# Editing a minibinder against a Sneathiella protein

The target was a TIGR03067 domain-containing protein from Sneathiella.

Target sequence: MNVLTSPDTQSLQGTWRVETATVQGKTIAPVIGQHLSFNGDHFRIDKDGSQVFGGRYSLSNGSDPLQIDFEQTESDFMSGHWRGIYKVSDEKLTISDNARDTSLPRPTGFSEGENENCILIQYRRVAD

Starting binder: MDKKEFEEIKKELGEENVVYFFAIVGLNPKVTKENRKKAAKKLLDFDEERIEKLMKLVDYKLSQ

Here is the predicted structure of the unmutated complex.
């Protein structure tokens, strides 16, 4: 049984609500309450019921931390390849990625020293 | 613009709005000024007057 070190596309499926969001320990309050949804190999991010970002995503196998990449292509004002790390359980998802500045390297861990200026977001699964 | 005026405009626009915008879009050098304005409308629901003030804050931060 591969527990926390394997990618798990099925575990990601569905919708997740942002509970916390920080950069260098500082809360980015308007991100709280946004939704991240995974449907197959597609993701979308919604703010106040409207899509603000979206595209395709992929997971790495065998990395520690596990890696997630977003190819953000569904926005009127930006696109990019976001490099991140994640951990997921049935009800919780944590992601740190370089979406705010794609020149930043992929985070190497979830602490402030390991994610530098990348955003750190903690989500809870939205019940159907 | 000096730091005092920057802080006054930031307070007028809402500090959390400005922090969010800067964290996601506004200081990203790969985003054009036109797209920063689109982002302000889409992400913050700002009208044209508030967008122009926000762009002055962006210009100030980028000049530092």
């Amino acid at each position: 049984m591969n527990v926390l070190t394997s990618p798990d596309t099925q575990s990601l499926q569905g919708t997740w609500r942002v509970e916390t969001a920080t950069v260098q320990g500082k809360t980015i309050a308007p991100v709280i309450g946004q939704h991240l949804s995974f449907n197959g190999d597609h993701f979308r991010i919604d703010k106040d019921g409207s899509q603000v970002f979206g595209g395709r995503y992929s997971l790495s196998n065998g990395s520690d931390p596990l890696q997630i990449d977003f190819e953000q292509t569904e926005s009127d004002f930006m696109s990019g390849h976001w490099r991140g790390i994640y951990k997921v359980s049935d009800e919780k998802l944590t992601i740190s990625d370089n979406a705010r500045d794609t020149s930043l390297p992929r985070p190497t861990g979830f602490s402030e020293g390991e994610n530098e200026n990348c955003i750190l977001i903690q989500y809870r699964r939205v019940a159907d | 613009m000096d730091k005092k005026e920057f802080e006054e405009i930031k307070k007028e626009l809402g500090e959390e709005n400005v922090v969010y915008f800067f964290a996601i879009v506004g200081l990203n050098p790969k985003v054009t000024k036109e797209n920063r304005k689109k982002a302000a409308k889409k992400l913050l629901d700002f009208d044209e007057e508030r967008i122009e003030k926000l762009m002055k804050l962006v210009d100030y931060k980028l000049s530092q």

Nothing was assayed: all structures and effects on binding were a model's predictions.

## Step 1: N28->D, A39->F, K42->Q, L43->F

In silico, this variant's affinity fell far below that of the starting design, the first baseline. Binder A39, K42 and L43, on helix 3, had all rested against target F77, while loop residue N28 grazed target M78 and R100. The variant could not be placed reliably, so crowding by the new phenylalanines was only a possibility.

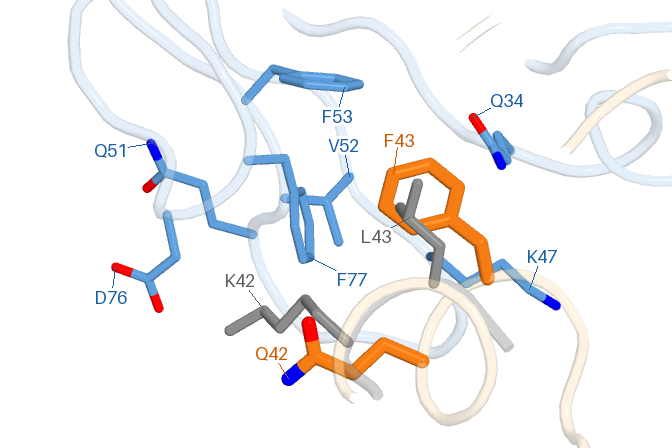
Binder L43->F and K42->Q, with old side chains gray and new ones orange, beside target K47, V52 and F77 in blue. These views use one predicted model apiece and draw its polar contacts as dashes; the text goes by what most predictions agree on, which may be fewer bonds.

## Step 2: E15->Q, K30->L

With these edits included, the binder was expected to underperform the baseline. Binder loop residue K30 had hydrogen-bonded to target T102, which a leucine side chain cannot do. Binder position 15 also lost its faint contact with target K26. Either loss may have mattered.

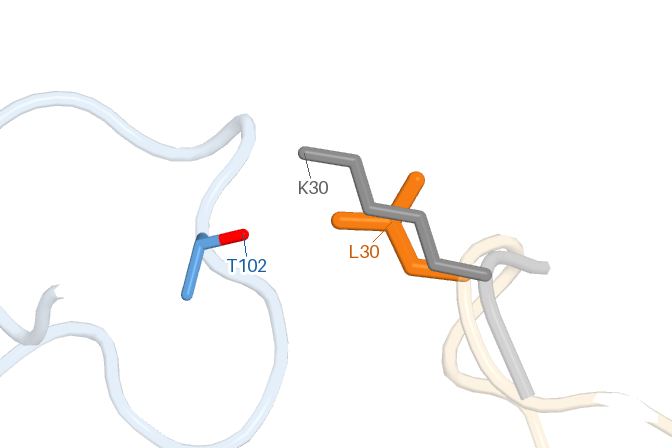
Binder K30->L beside target T102.

## Step 3: K42->L, L43->Q

According to the structural model, this pair greatly decreased binding. Both original residues had lain against target V52 and F77. No dependable pose emerged, though polar glutamine would plausibly suit that greasy surface poorly.

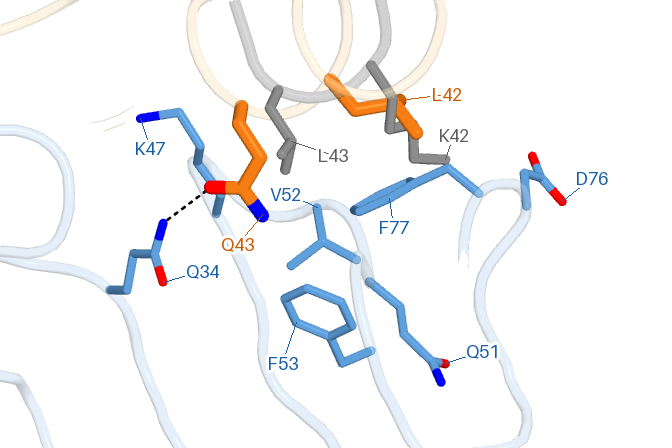
Binder L43->Q and K42->L near target V52, F53 and F77.

## Step 4: K38->E, A39->S, K42->E, L43->V

When these edits were modeled, the complex was severely destabilized, and its geometry became uncertain. Binder K38 had brushed target D76 and F77. Replacing lysines with glutamates near an aspartate may have caused repulsion, but the other edits also altered residues touching target F77.

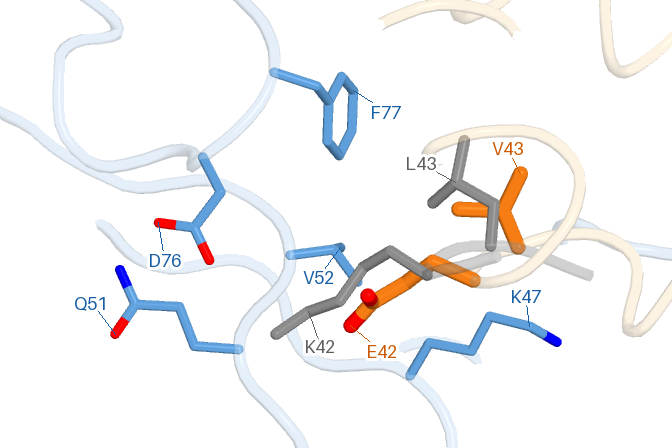
Binder L43->V and K42->E near target V52, D76 and F77.

## Step 5: I24->Y, L43->W

The predicted binding verdict was much worse. Binder I24, on helix 2, had lightly touched target F53, M78, R100 and I119. Both replacements brought large rings that perhaps lacked room, although there was no trustworthy pose to check.

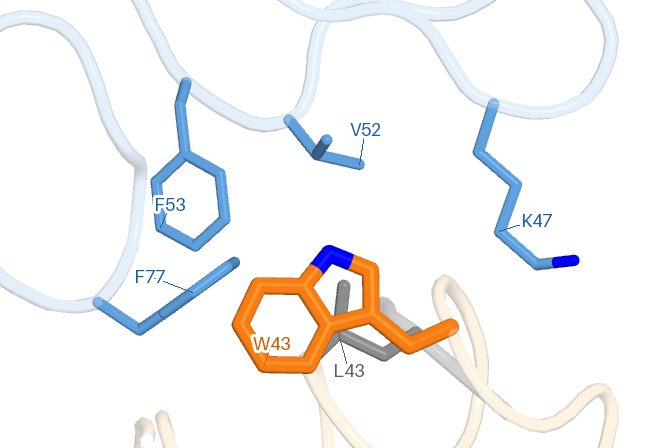
Binder L43->W beside target K47, V52, F53 and F77.

## Step 6: V19->E, N28->Y, K42->Q, L43->W

Computed affinity declined steeply relative to the baseline. Binder V19 had leaned on target K26, where a glutamate might offer a complementary charge. However, the binder residues covering target V52 and F77 changed too, and without a reliable structure the effects stayed entangled.

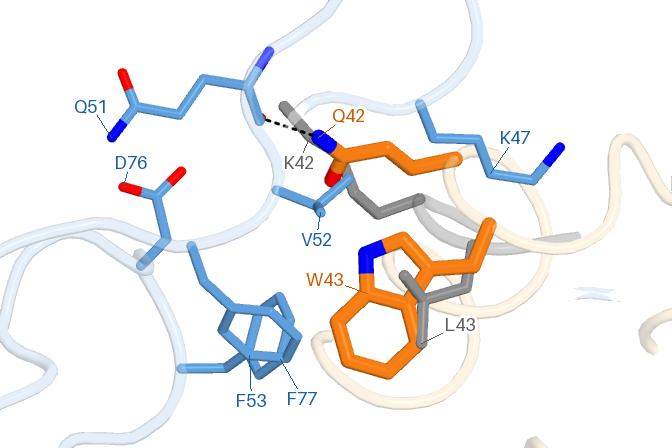
Binder L43->W and K42->Q near target K47, V52 and F77.

## Step 7: T32->S, E48->P

With this pair included, the binder was predicted to outbind the baseline, and both edits were carried forward. Neither position contacted the target steadily, before or after. Binder E16 gained packing against target A29, but the contacts did not reveal why. An indirect effect through the shape of the loop or helix 4 was possible.

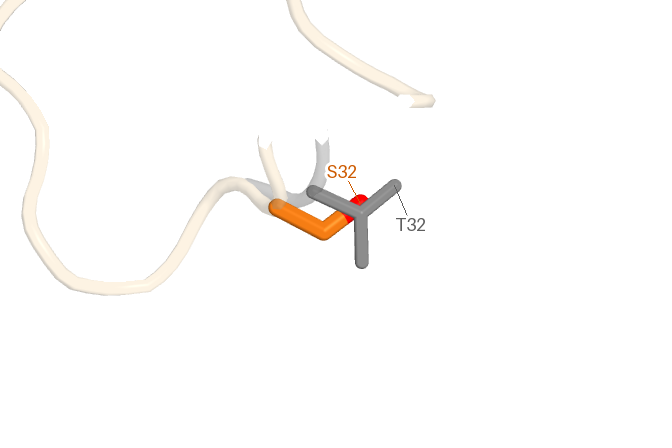
Binder T32->S, with no target residue near enough to draw.

## Step 8: I24->L, V25->H

According to the model, these edits sharply reduced binding. In the new baseline, binder I24 met target F53 and binder V25 met target F77. Both replacements settled against target M78 instead, and the pose shifted. Binder Y20 lost its hydrogen bond to target Q34 and its packing against K47, while binder E16 left target P30. Gains, including a salt bridge from binder K42 to target D76, apparently did not compensate.

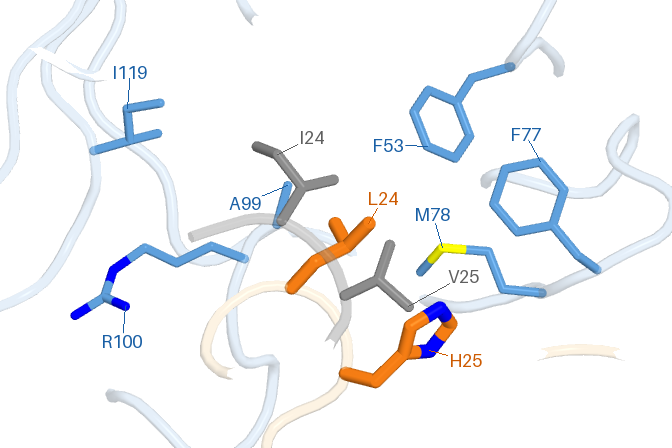
Binder I24->L and V25->H near target F53, F77 and M78.

## Step 9: E16->D, A23->L, A39->G, L43->F

When this set was modeled, the complex was strongly destabilized. Binder E16 had contacted target A29 and P30, and binder A23 target I28 and R100. The new contacts could not be established, as with every earlier variant replacing binder L43.

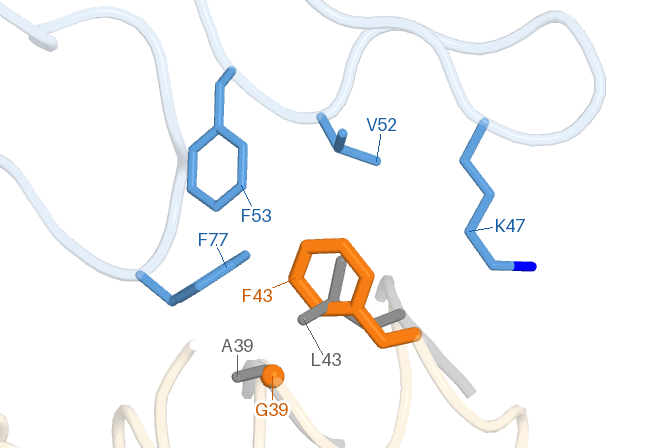
Binder L43->F and A39->G near target V52, F53 and F77.

## Step 10: E16->R, I24->F

The computed verdict was a large loss of binding, with no credible pose. Arginine reversed the binder's charge beside target A29 and P30, and phenylalanine added bulk against target F53. Aromatic rings can pack well together, but space may have been lacking here.

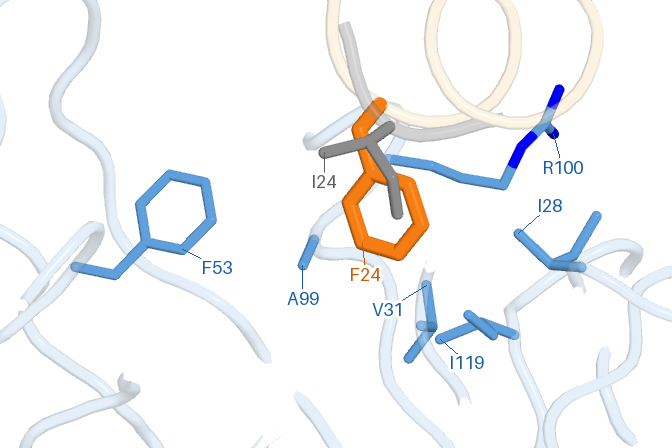
Binder I24->F among target I28, F53, R100 and I119.

## Step 11: E16->V, P29->V, V31->I, A39->G

In silico, affinity dropped far below the baseline. Binder V16 kept target P30 but lost A29, and binder G39 only grazed target F77. In the binder's loop, I31 preserved the contact with target M78, and position 29 still had no steady partner. Thinner packing or altered loop geometry could have contributed.

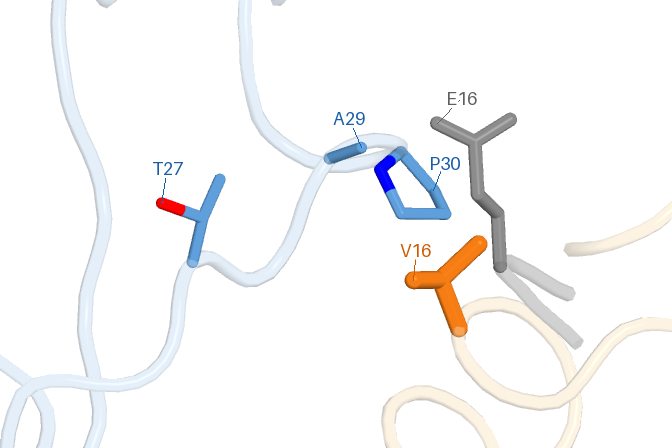
Binder E16->V beside target T27, A29 and P30.

## Step 12: E16->D, A23->E

Carrying these edits, the binder was expected to outbind the baseline, and it became the new one. Binder D16 retained the packing against target A29 and P30. Binder position 23 traded contact with target I28 and a backbone hydrogen bond to R100 for a salt bridge with that arginine. Charge pairing was the likeliest explanation, though neither edit was tested alone.

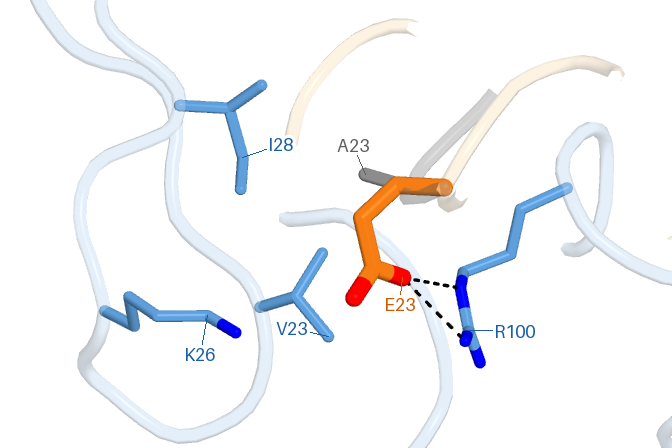
Binder A23->E near target I28 and R100.

## Step 13: I24->T, A39->G

The structural model indicated greatly decreased binding. Binder T24 lost target F53 and merely brushed M78, while binder G39 scarcely reached target F77. Binder L43 picked up target F53 but lost its backbone hydrogen bond to target K47. In this setting, the smaller side chains may have changed how the helices sat.

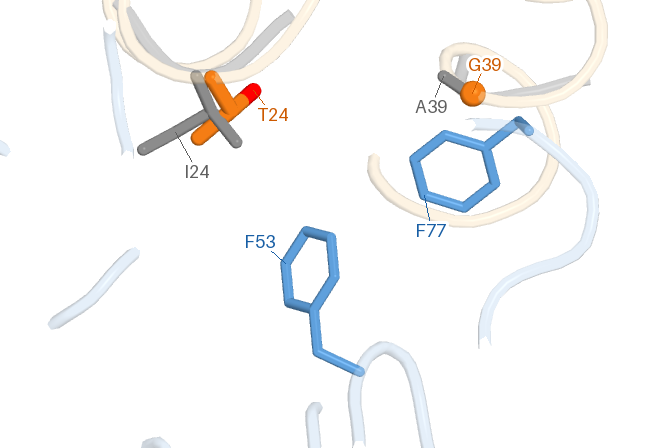
Binder I24->T and A39->G beside target F53 and F77.

## Step 14: D59->E, L62->K

When these edits were modeled, the complex was essentially unaffected, and the baseline stayed. Both positions lay on binder helix 4 and had no lasting target contact in either version, consistent with their tolerance of change.

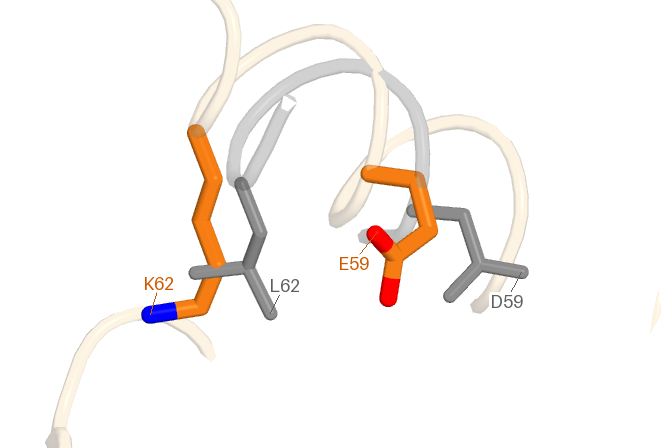
Binder D59->E and L62->K, with no target residue near enough to draw.

## Step 15: E23->D, K42->F

The verdict on predicted binding was far worse. The shorter binder D23 still formed a salt bridge with target R100. Binder F42 kept target F77 but lost V52, and binder L43 lost its backbone hydrogen bond to target K47. This suggested trouble along helix 3, without isolating the responsible edit.

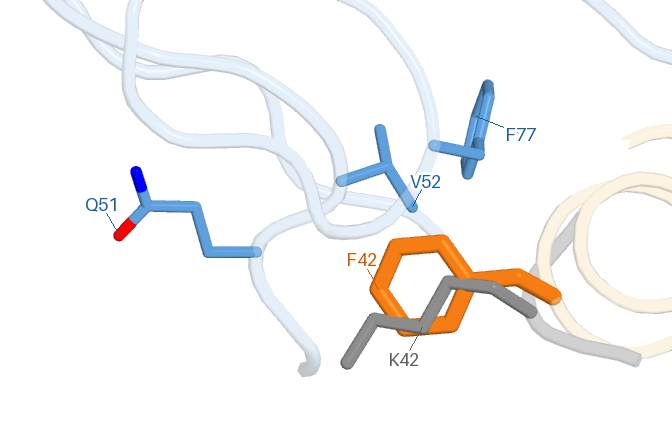
Binder K42->F beside target Q51, V52 and F77.

## Step 16: A39->G, D59->E

Computed affinity declined relative to the baseline. Without alanine's methyl group, binder position 39 hardly met target F77. Binder E59 made no steady contact and had been part of the neutral pair in step 14, so glycine was the likelier cause in this sequence.

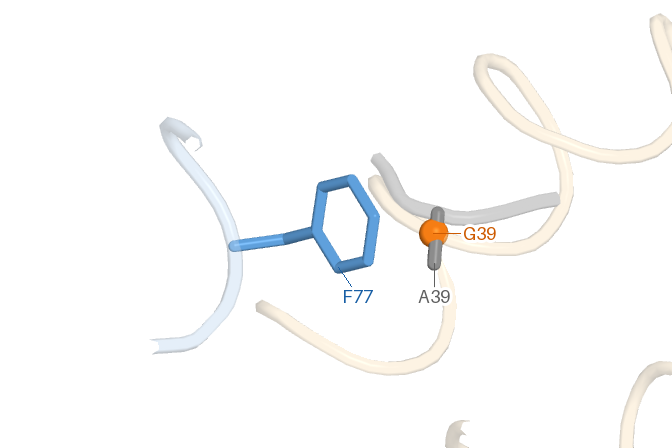
Binder A39->G beside target F77.

## Step 17: Y20->L, E23->Y

With these edits, the binder was predicted to trail the baseline by a wide margin. Binder Y20 had spanned target I28, P30, V31 and K47 and hydrogen-bonded to Q34. Leucine, shorter and lacking a hydroxyl, kept only I28 and P30. Binder Y23 lay against target V23 and R100 without the salt bridge. Binder K42 also exchanged target V52 for a salt bridge with D76, and binder L43 lost its backbone bond to target K47.

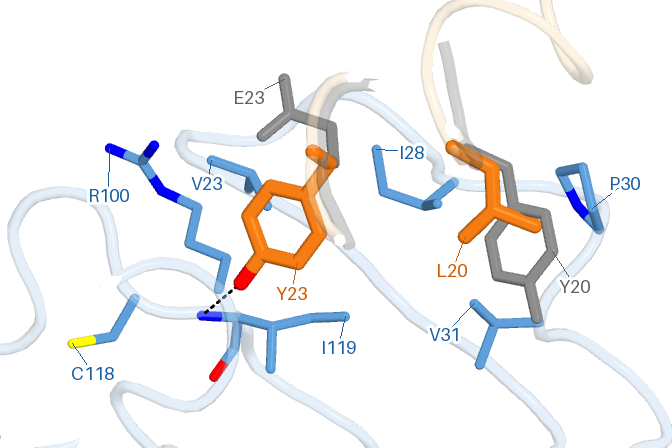
Binder Y20->L and E23->Y near target V23, I28, P30 and R100.

## Step 18: I24->T, G26->A, P29->S, A39->G

According to the structural model, this set increased binding, and all four edits were kept. Binder T24 held on to target F53, and binder L43 joined it there while keeping its backbone bond to target K47. Binder V25 lost target F77, which binder G39 only skimmed.

The sole differences from step 13 were G26->A and P29->S, so together they reversed the outcome, despite having no steady target contact. Alanine favors helices more than glycine does, and replacing proline frees the backbone, so they may have helped seat the binder.

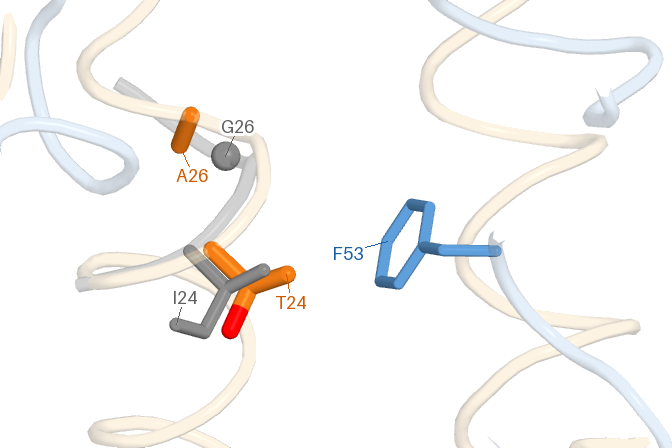
Binder I24->T and G26->A with target F53.

## What the target wants from a binder

Step 18 gave the best design, predicted to bind far better than the start. It carried E16->D, A23->E, I24->T, G26->A, P29->S, T32->S, A39->G and E48->P.

Final binder: MDKKEFEEIKKELGEDNVVYFFETVALNSKVSKENRKKGAKKLLDFDPERIEKLMKLVDYKLSQ

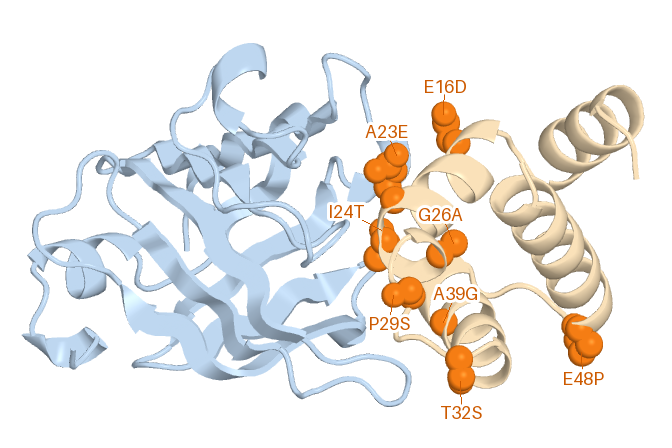
The final complex, with the target pale blue, the binder pale orange and side chains changed from the start as orange spheres.

On binder helix 2, the predictions favored tyrosine at 20, combining broad packing with a hydrogen bond to target Q34, and glutamate at 23, paired with target R100. They also favored an acidic residue at 16 beside target A29 and P30, and a beta-branched residue at 24 against target F53.

On binder helix 3, they favored lysine at 42, which packed against target V52 and F77 and finally hydrogen-bonded to the Q51 backbone, and leucine at 43, covering target V52, F53 and F77. Binder N35 added contact with target F77, and binder N28 and V31 with target M78.

The predictions disfavored every variant that replaced binder Y20, K42 or L43 or put an aromatic ring at 24, although those edits always came with others. Shrinking binder positions 24 and 39 was favored only alongside A26 and S29, so the best side chain at the interface depended on residues outside it.